# Reading a binder interface: a small helical protein against acylphosphatase

The target is an acylphosphatase from Alphaproteobacteria, a small enzyme that splits acyl phosphates; the sequence may be one domain of a larger protein.

Target sequence: MKARHLLISGRVQGVGYRDWLVRTAGAEGLAGWVRNRADGRVEALLAGPEPAVAAVLLACRRGPPAARVSNIEESFAEAPTEPGFHRLPTV

The binder is a 63-residue miniprotein that meets the target with two helices and the loop between them.

Starting binder sequence: QLREELRELLAEMRRMLRIFLDFARRMDRSPDNRGEDREAFRRYLRSAVRYFRRRLEALRRRQ

Predicted structure:
Amino acid sequence: MKARHLLISGRVQGVGYRDWLVRTAGAEGLAGWVRNRADGRVEALLAGPEPAVAAVLLACRRGPPAARVSNIEESFAEAPTEPGFHRLPTV
Amino acid sequence: QLREELRELLAEMRRMLRIFLDFARRMDRSPDNRGEDREAFRRYLRSAVRYFRRRLEALRRRQ
Repeated sequence: MKARHLLISGRVQGVGYRDWLVRTAGAEGLAGWVRNRADGRVEALLAGPEPAVAAVLLACRRGPPAARVSNIEESFAEAPTEPGFHRLPTV
Repeated sequence: QLREELRELLAEMRRMLRIFLDFARRMDRSPDNRGEDREAFRRYLRSAVRYFRRRLEALRRRQ
């Protein structure tokens, strides 16, 4: 199963984005993770059934209410090795 | 069995529909990036429809 790697730009840190994505991706049973990057972006890995990944990708374009997403860079990546969807430390 | 598989497929479809409807409502409330958001909405919706069509056809072939 391939995963989608995301780099999310905009007003996306300090707005509850990571917790929102943990809840949203978790509700769809996706595996993967989300973290802040030092450059101000949010980075995520989403793995799971194609339509669930697509739906969460769509939701990410808006994020939580306080977020203002300006761009999302998507690429394919290897699936995560751990089950569940987690917050990771900032890098 | 087949009935349980169909019920699970319908539940999956309902969850997806909720996400798409929520996004559409939020698109209507916010003017930012509406062109790109509409394009993404259409793209992902087409992908989901293709997936569910394939799944439904697979269930029909098992009759």

The site on the target mixes two kinds of surface. Helical residues P51, A52, A54, A55, L57 and L58 form a greasy patch. Around it sit charges: acidic E28, E50 and E74, and basic R61 and R62. In the starting design, binder residues M16, I19, F20, F23, F41 and Y44 cover greasy ground, while E36 and D37 pair with the arginines.

Structures and outcomes alike are computed, not measured: they are what a structure prediction model expects, and real binding may differ.

In each step, a mutation is made in the best design so far, called the parent, and compared with it.

## Step 1: F52I

Q: Assuming the F52I variant, changed in the binder's helix 2, were built, would it beat the parent at binding the target?

A: Probably not; it is predicted to fall short, so the parent stays. F52 has no steady contact with the target in the parent, and the model settles on no reliable position for I52. The contacts therefore don't explain the loss. The mutation does swap a flat aromatic ring for a smaller, branched side chain.

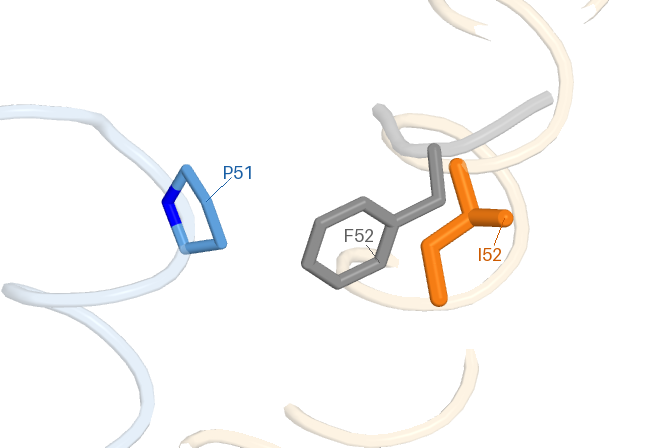
Close-up of F52I, with the old side chain in gray, the new one in orange and target residue P51 in blue. Only one of the repeated predictions is pictured each time, with dashes for its possible hydrogen bonds; the text counts only contacts that most of the models share.

## Step 2: M16F

Q: Is it true, as my colleague thinks, that the M16F variant, changed in helix 1, binds the target more poorly than the parent?

A: No, predicted binding is comparable, and the parent is kept. M16 lies against the target's P51, A52 and A55; F16 keeps only P51. Elsewhere, binder F20 gains A54 and A55 and binder R43 pairs with E74, while I19 loses E28 and two hydrogen bonds, from R26 and E36, disappear. These gains and losses may roughly cancel.

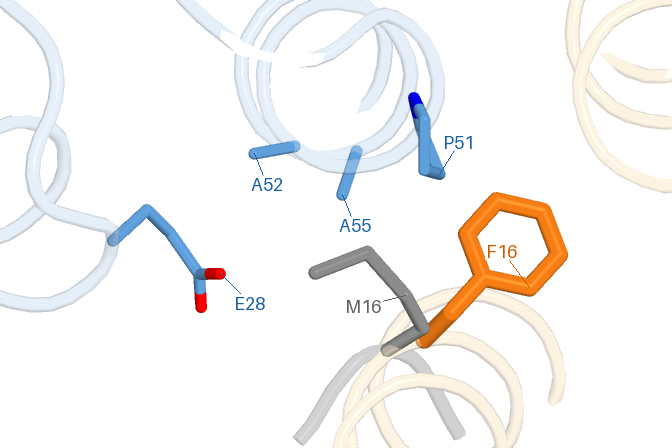
Close-up of M16F with target residues E28, P51, A52 and A55.

## Step 3: M16Y

Q: I wonder if you could help me understand the effect of M16Y, at the same helix 1 position, on how well the binder recognises the target.

A: Recognition is predicted to improve, and M16Y is carried into the new parent. Y16 keeps M16's contacts with P51, A52 and A55 and adds a hydrogen bond to the target's E28. Most of the shifts elsewhere also appear with F16, so the likely difference is tyrosine's hydroxyl, which gives acidic E28 a polar partner that phenylalanine cannot.

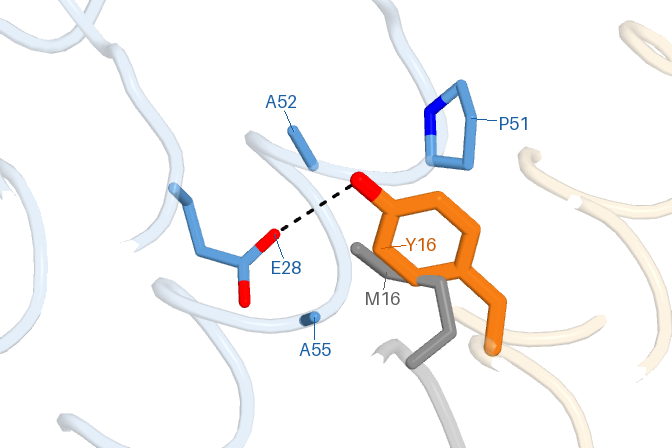
Close-up of M16Y with target residues E28, P51, A52 and A55.

## Step 4: D37N

Q: Near the start of helix 2, does D37N help or hurt?

A: It hurts, by prediction, and the parent stays. D37 forms a salt bridge with the target's R61; N37 only rests against that arginine. Asparagine is nearly the same size as aspartate but has no charge, so the lost attraction is a likely reason. A new hydrogen bond from binder N33 to the backbone of V69 does not make up for it.

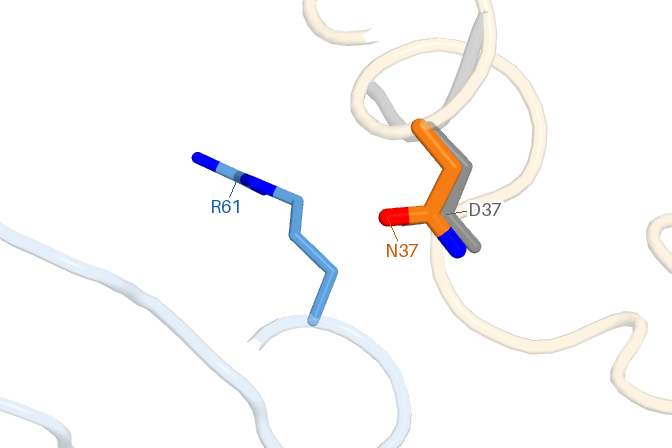
Close-up of D37N with target residue R61.

## Step 5: D32R

Q: True or false: relative to the parent, D32R, in the loop between the helices, would favor binding to the target.

A: True, and by a large predicted margin; D32R joins the parent. D32 has no steady contact with the target here. R32 hydrogen-bonds through its side chain to the backbone of A67, lies along R68, and uses its own backbone to bond R62. It also sits near the positive charges of R62 and R68, which should count against it. The longer side chain's new contacts presumably outweigh that repulsion.

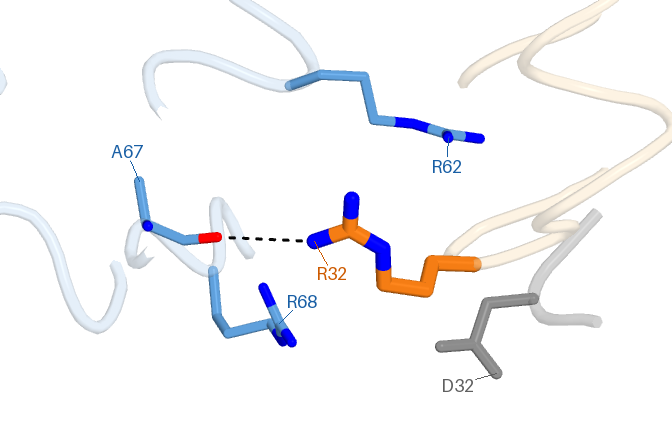
Close-up of D32R with target residues R62, A67 and R68.

## Step 6: S47A

Q: Assuming the S47A variant, changed in helix 2, were built, would it beat the parent at binding the target?

A: Probably not; the model expects weaker binding, and the parent is unchanged. S47 hydrogen-bonds to the target's E50, whereas A47 has only marginal contact with it. Alanine has no polar group to offer, so the missing hydrogen bond is the likely cost.

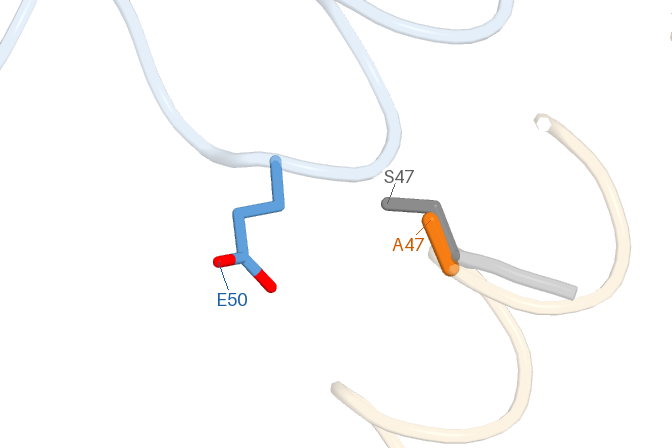
Close-up of S47A with target residue E50.

## Step 7: F23V

Q: Is it true, as my colleague thinks, that the F23V variant, changed in helix 1, binds the target more poorly than the parent?

A: Yes, your colleague is right as far as the model can tell, and the predicted drop is large. The parent stays. F23 covers the target's L58 and R62; V23 keeps L58 and picks up A59 but loses R62. Y16 also loses its hydrogen bond to E28. Valine is probably too small to fill the space that phenylalanine occupies.

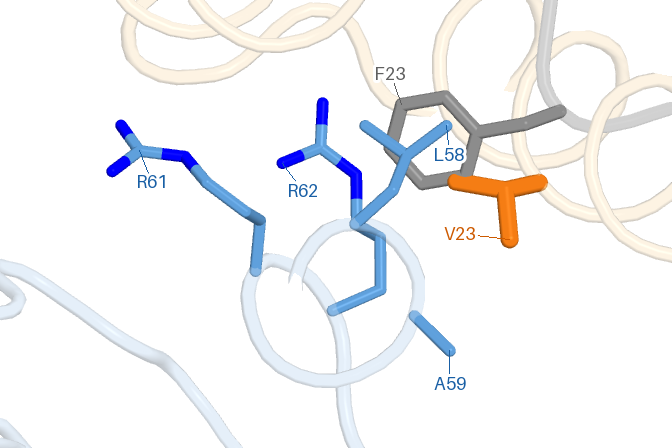
Close-up of F23V with target residues L58, A59, R61 and R62.

## Step 8: E36A

Q: I wonder if you could help me understand the effect of E36A, at the start of helix 2, on how well the binder recognises the target.

A: Recognition is predicted to look essentially the same, and the parent is kept. E36 forms a salt bridge with the target's R61, and A36 scarcely reaches it. Losing a charge pair without a penalty suggests that this one adds little, perhaps because D37 also pairs with R61.

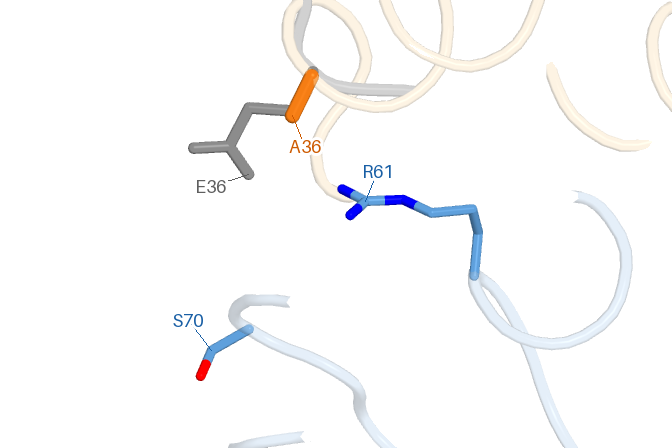
Close-up of E36A with target residues R61 and S70.

## Step 9: F20H

Q: In the middle of helix 1, does F20H help or hurt?

A: It hurts, with a large predicted loss, and the parent stays. F20 sits against the target's A54 and L58, while H20 has no position the model trusts. Histidine is more polar than phenylalanine, which probably suits this greasy patch poorly.

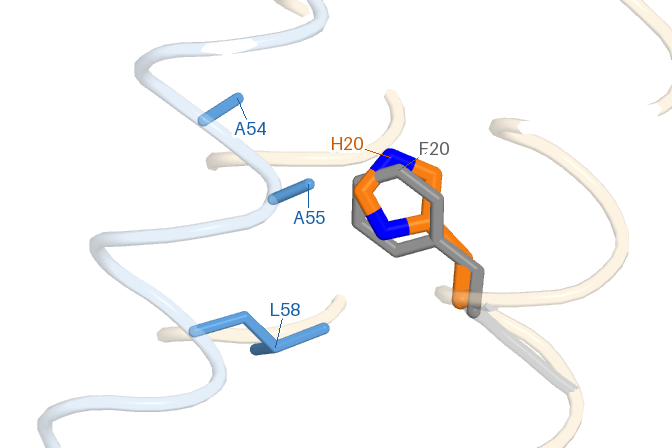
Close-up of F20H with target residues A54, A55 and L58.

## Step 10: Y16Q and R50E

Q: True or false: relative to the parent, Y16Q in helix 1 together with R50E in helix 2 would favor binding to the target.

A: False; the pair is predicted to disfavor binding strongly, and the parent is unchanged. Q16 still touches P51 and A55 but gives up A52 and the hydrogen bond to E28. R50 makes only slight contact with the target's E50, and E50 on the binder makes no steady contact. The losses at position 16 are the more visible, but the two mutations came together, so the blame cannot be divided.

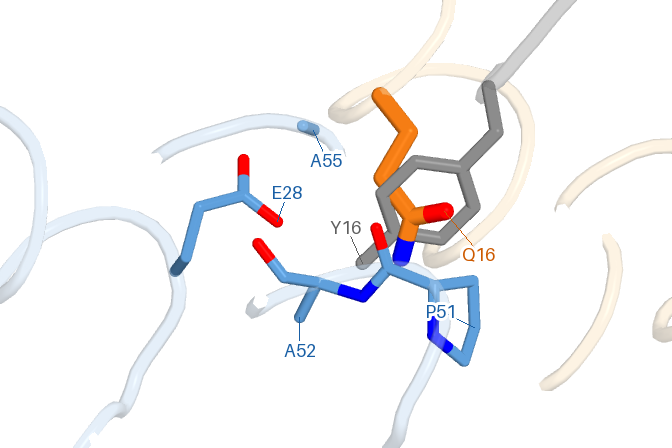
Close-up of Y16Q with target residues E28, P51, A52 and A55.

## Step 11: R26H and S47N

Q: Assuming a variant with R26H in helix 1 and S47N in helix 2 were built, would it beat the parent at binding the target?

A: Probably not; it is predicted to fall far short, so the parent stays. R26 only grazes the target's R62, while S47 hydrogen-bonds to E50. Neither H26 nor N47 is placed with confidence. Loss of the bond to E50 may contribute, but the shares of the two mutations remain unknown.

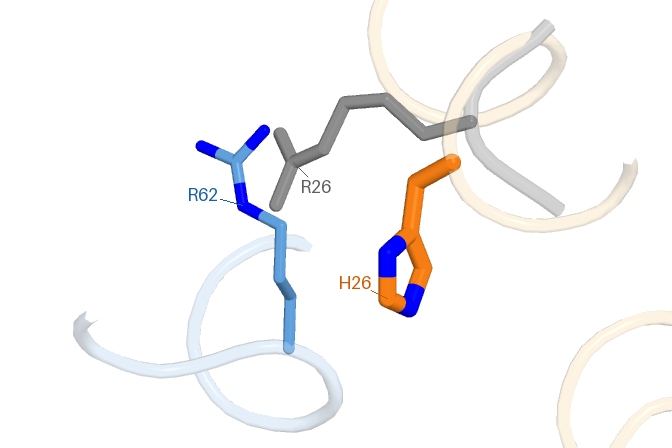
Close-up of R26H with target residue R62.

## Step 12: R26E and D28R

Q: Is it true, as my colleague thinks, that the variant with R26E and D28R, both in helix 1, binds the target more poorly than the parent?

A: No, it is predicted to bind more strongly, and both mutations enter the parent. R26 grazes R62, a residue of like charge; E26 forms a salt bridge with it. Position 28 has no steady target contact before or after. The new charge pair is a plausible reason, though D28R was never tried alone and could matter too.

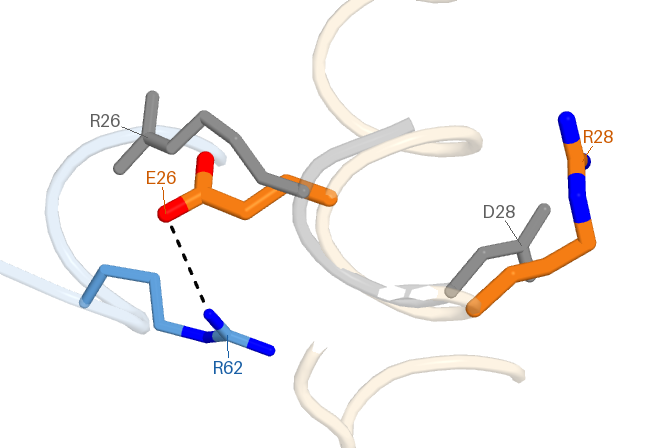
Close-up of R26E and D28R with target residue R62.

## Step 13: N33A

Q: I wonder if you could help me understand the effect of N33A, in the loop, on how well the binder recognises the target.

A: Recognition suffers badly in the prediction, and the parent stays. The side chain of N33 hydrogen-bonds to the backbone of the target's V69; A33 has no steady contact. Neighbouring S30 and R32 also lose their contacts with R62. Alanine cannot replace the polar group, which likely costs the loop a good anchor.

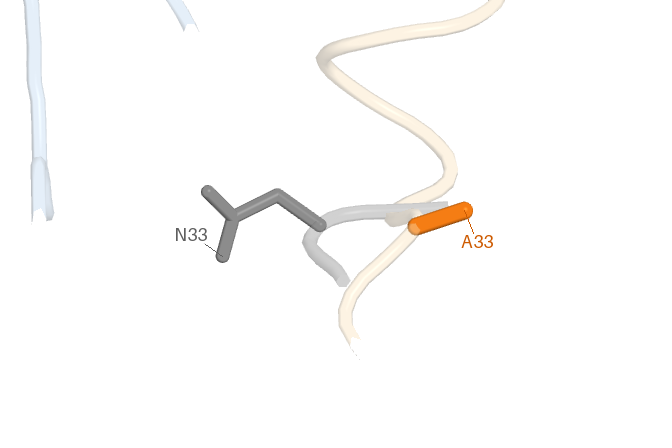
Close-up of N33A, the old binder laid onto the new pose, with no target residue close enough to be drawn.

## Step 14: S47G

Q: Back in helix 2, does S47G help or hurt?

A: Neither, according to the model, and the parent is kept. In this parent S47 has only marginal contact with the target's E50, and G47 is no different. With no hydrogen bond here to lose, unlike in the S47A step, there is probably little for the mutation to cost.

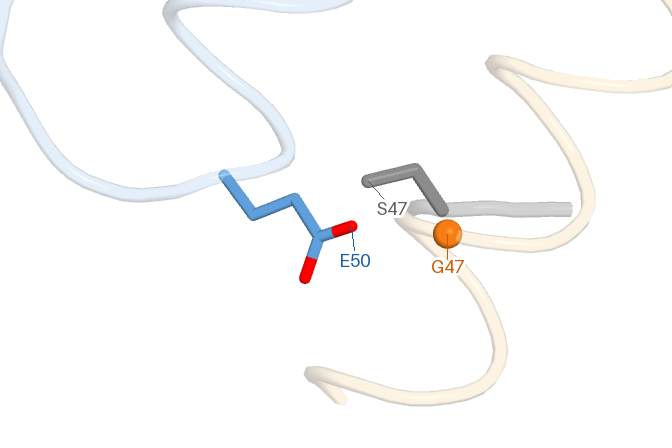
Close-up of S47G with target residue E50.

## Step 15: D37N

Q: True or false: relative to the current parent, D37N in helix 2 would favor binding to the target.

A: False; it is again predicted to disfavor binding, and the parent stays. As in the earlier parent, the salt bridge from D37 to R61 gives way to uncharged contact. F23 and S30 also lose contacts with R62. The same result in two parents strengthens the inference that the negative charge matters here.

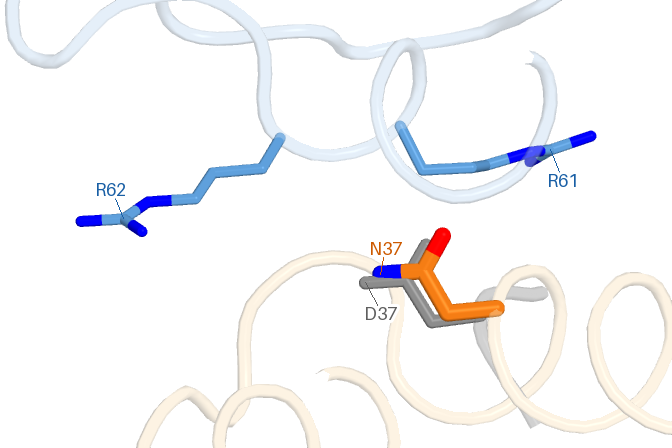
Close-up of D37N with target residues R61 and R62.

## Step 16: A48S

Q: Assuming the A48S variant, changed in helix 2, were built, would it beat the parent at binding the target?

A: Probably not; the two are predicted to be even, so the parent is unchanged. A48 and S48 both rest against the target's P51. Serine is only slightly larger than alanine, which may be why the position accepts it.

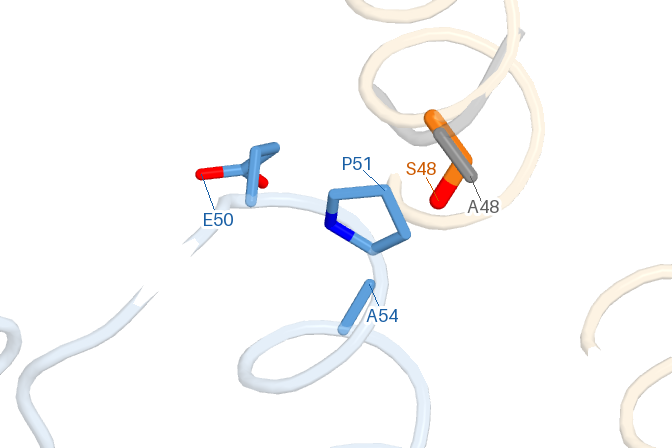
Close-up of A48S with target residues E50, P51 and A54.

## Step 17: L21D and G35P

Q: Is it true, as my colleague thinks, that the variant with L21D in helix 1 and G35P in helix 2 binds the target more poorly than the parent?

A: Yes, the prediction sides with your colleague, and the parent stays. None of these residues, old or new, steadily touches the target, so direct contacts don't explain the result. The loop does shift: S30 loses its bond to R62, and R32 no longer lies against R62 or R68. Which mutation is responsible cannot be told.

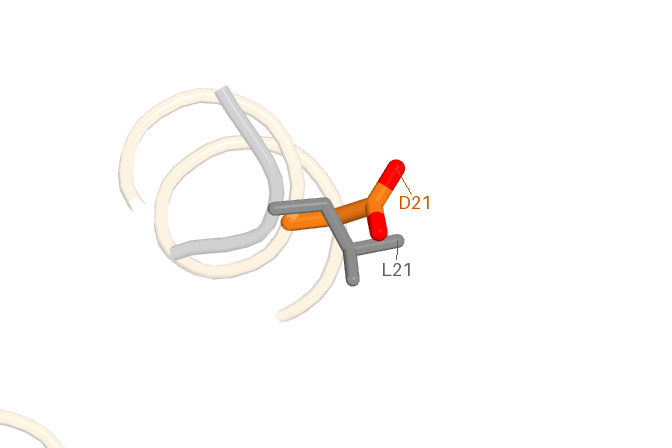
Close-up of L21D, with no target residue close enough to be drawn.

## Step 18: M27V and D37N

Q: I wonder if you could help me understand the effect of M27V in helix 1 combined with D37N in helix 2 on how well the binder recognises the target.

A: Recognition is predicted to suffer greatly, and the parent stays. V27 gains contact with the target's L58, where M27 only grazes R62. N37 swaps the salt bridge with R61 for a hydrogen bond. Losing the charge probably hurts, as it does when D37N is made alone, but M27V's share is not isolated.

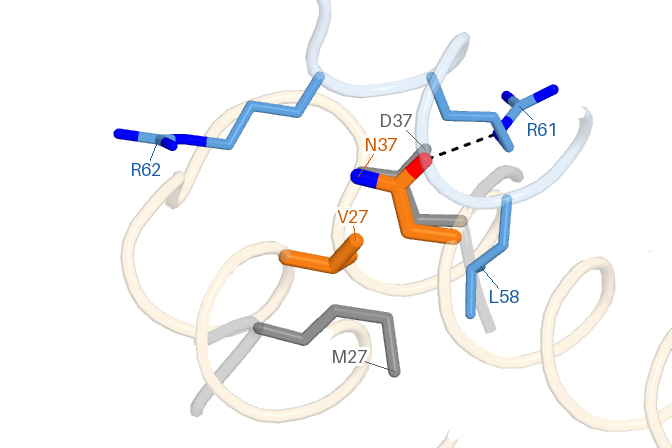
Close-up of D37N and M27V with target residues L58, R61 and R62.

## The best design

The overall best is the parent left standing after the last step. It carries M16Y, D32R, R26E and D28R, and is predicted to bind far better than the starting design.

Final binder sequence: QLREELRELLAEMRRYLRIFLDFAREMRRSPRNRGEDREAFRRYLRSAVRYFRRRLEALRRRQ

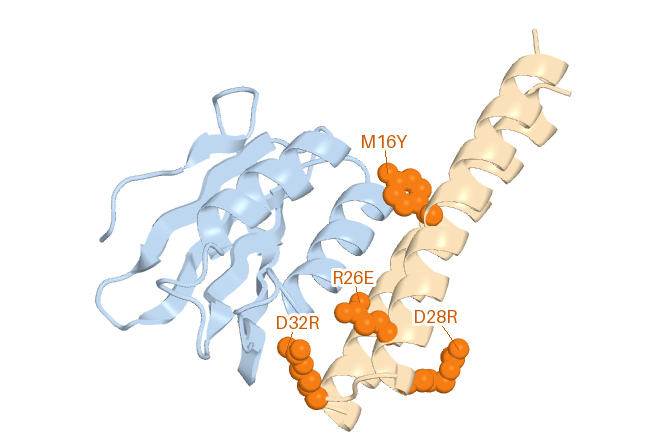
The whole final complex, target in pale blue and binder in pale orange, with side chains that differ from the start shown as orange spheres.

## What this target wants from a binder

The predictions favor large aromatic side chains over the greasy patch. F20 and F23 face L58 and its surroundings, and both histidine at 20 and valine at 23 cost a great deal. Position 16 favors tyrosine, which covers P51, A52 and A55 while bonding to E28; phenylalanine only matches the original methionine. F52 is better kept than changed to isoleucine, though the contacts don't say why. F41, Y44 and Y51 also touch this surface, but were never varied.

Toward R61 and R62, the predictions favor negative charge, though not equally everywhere. D37 matters each time it is tested, while E36 can become alanine at no predicted cost. E26 looks useful, with the caution that it arrived together with D28R.

In the loop, polar side chains that reach the target's backbone are favored: R32 to A67 and N33 to V69. R32 shows that an arginine can pay off even beside other arginines when it finds such a partner.

Near E50 and P51, small residues suffice at 47 and 48. Serine at 47 seems worth keeping where it bonds to E50, and replaceable where it does not.

What to avoid, then, is shrinking or polarising the central aromatics, neutralising D37, or removing the polar group at N33. Residues that never touch the target deserve care too: L21D with G35P is predicted to weaken binding without altering a single direct contact of their own.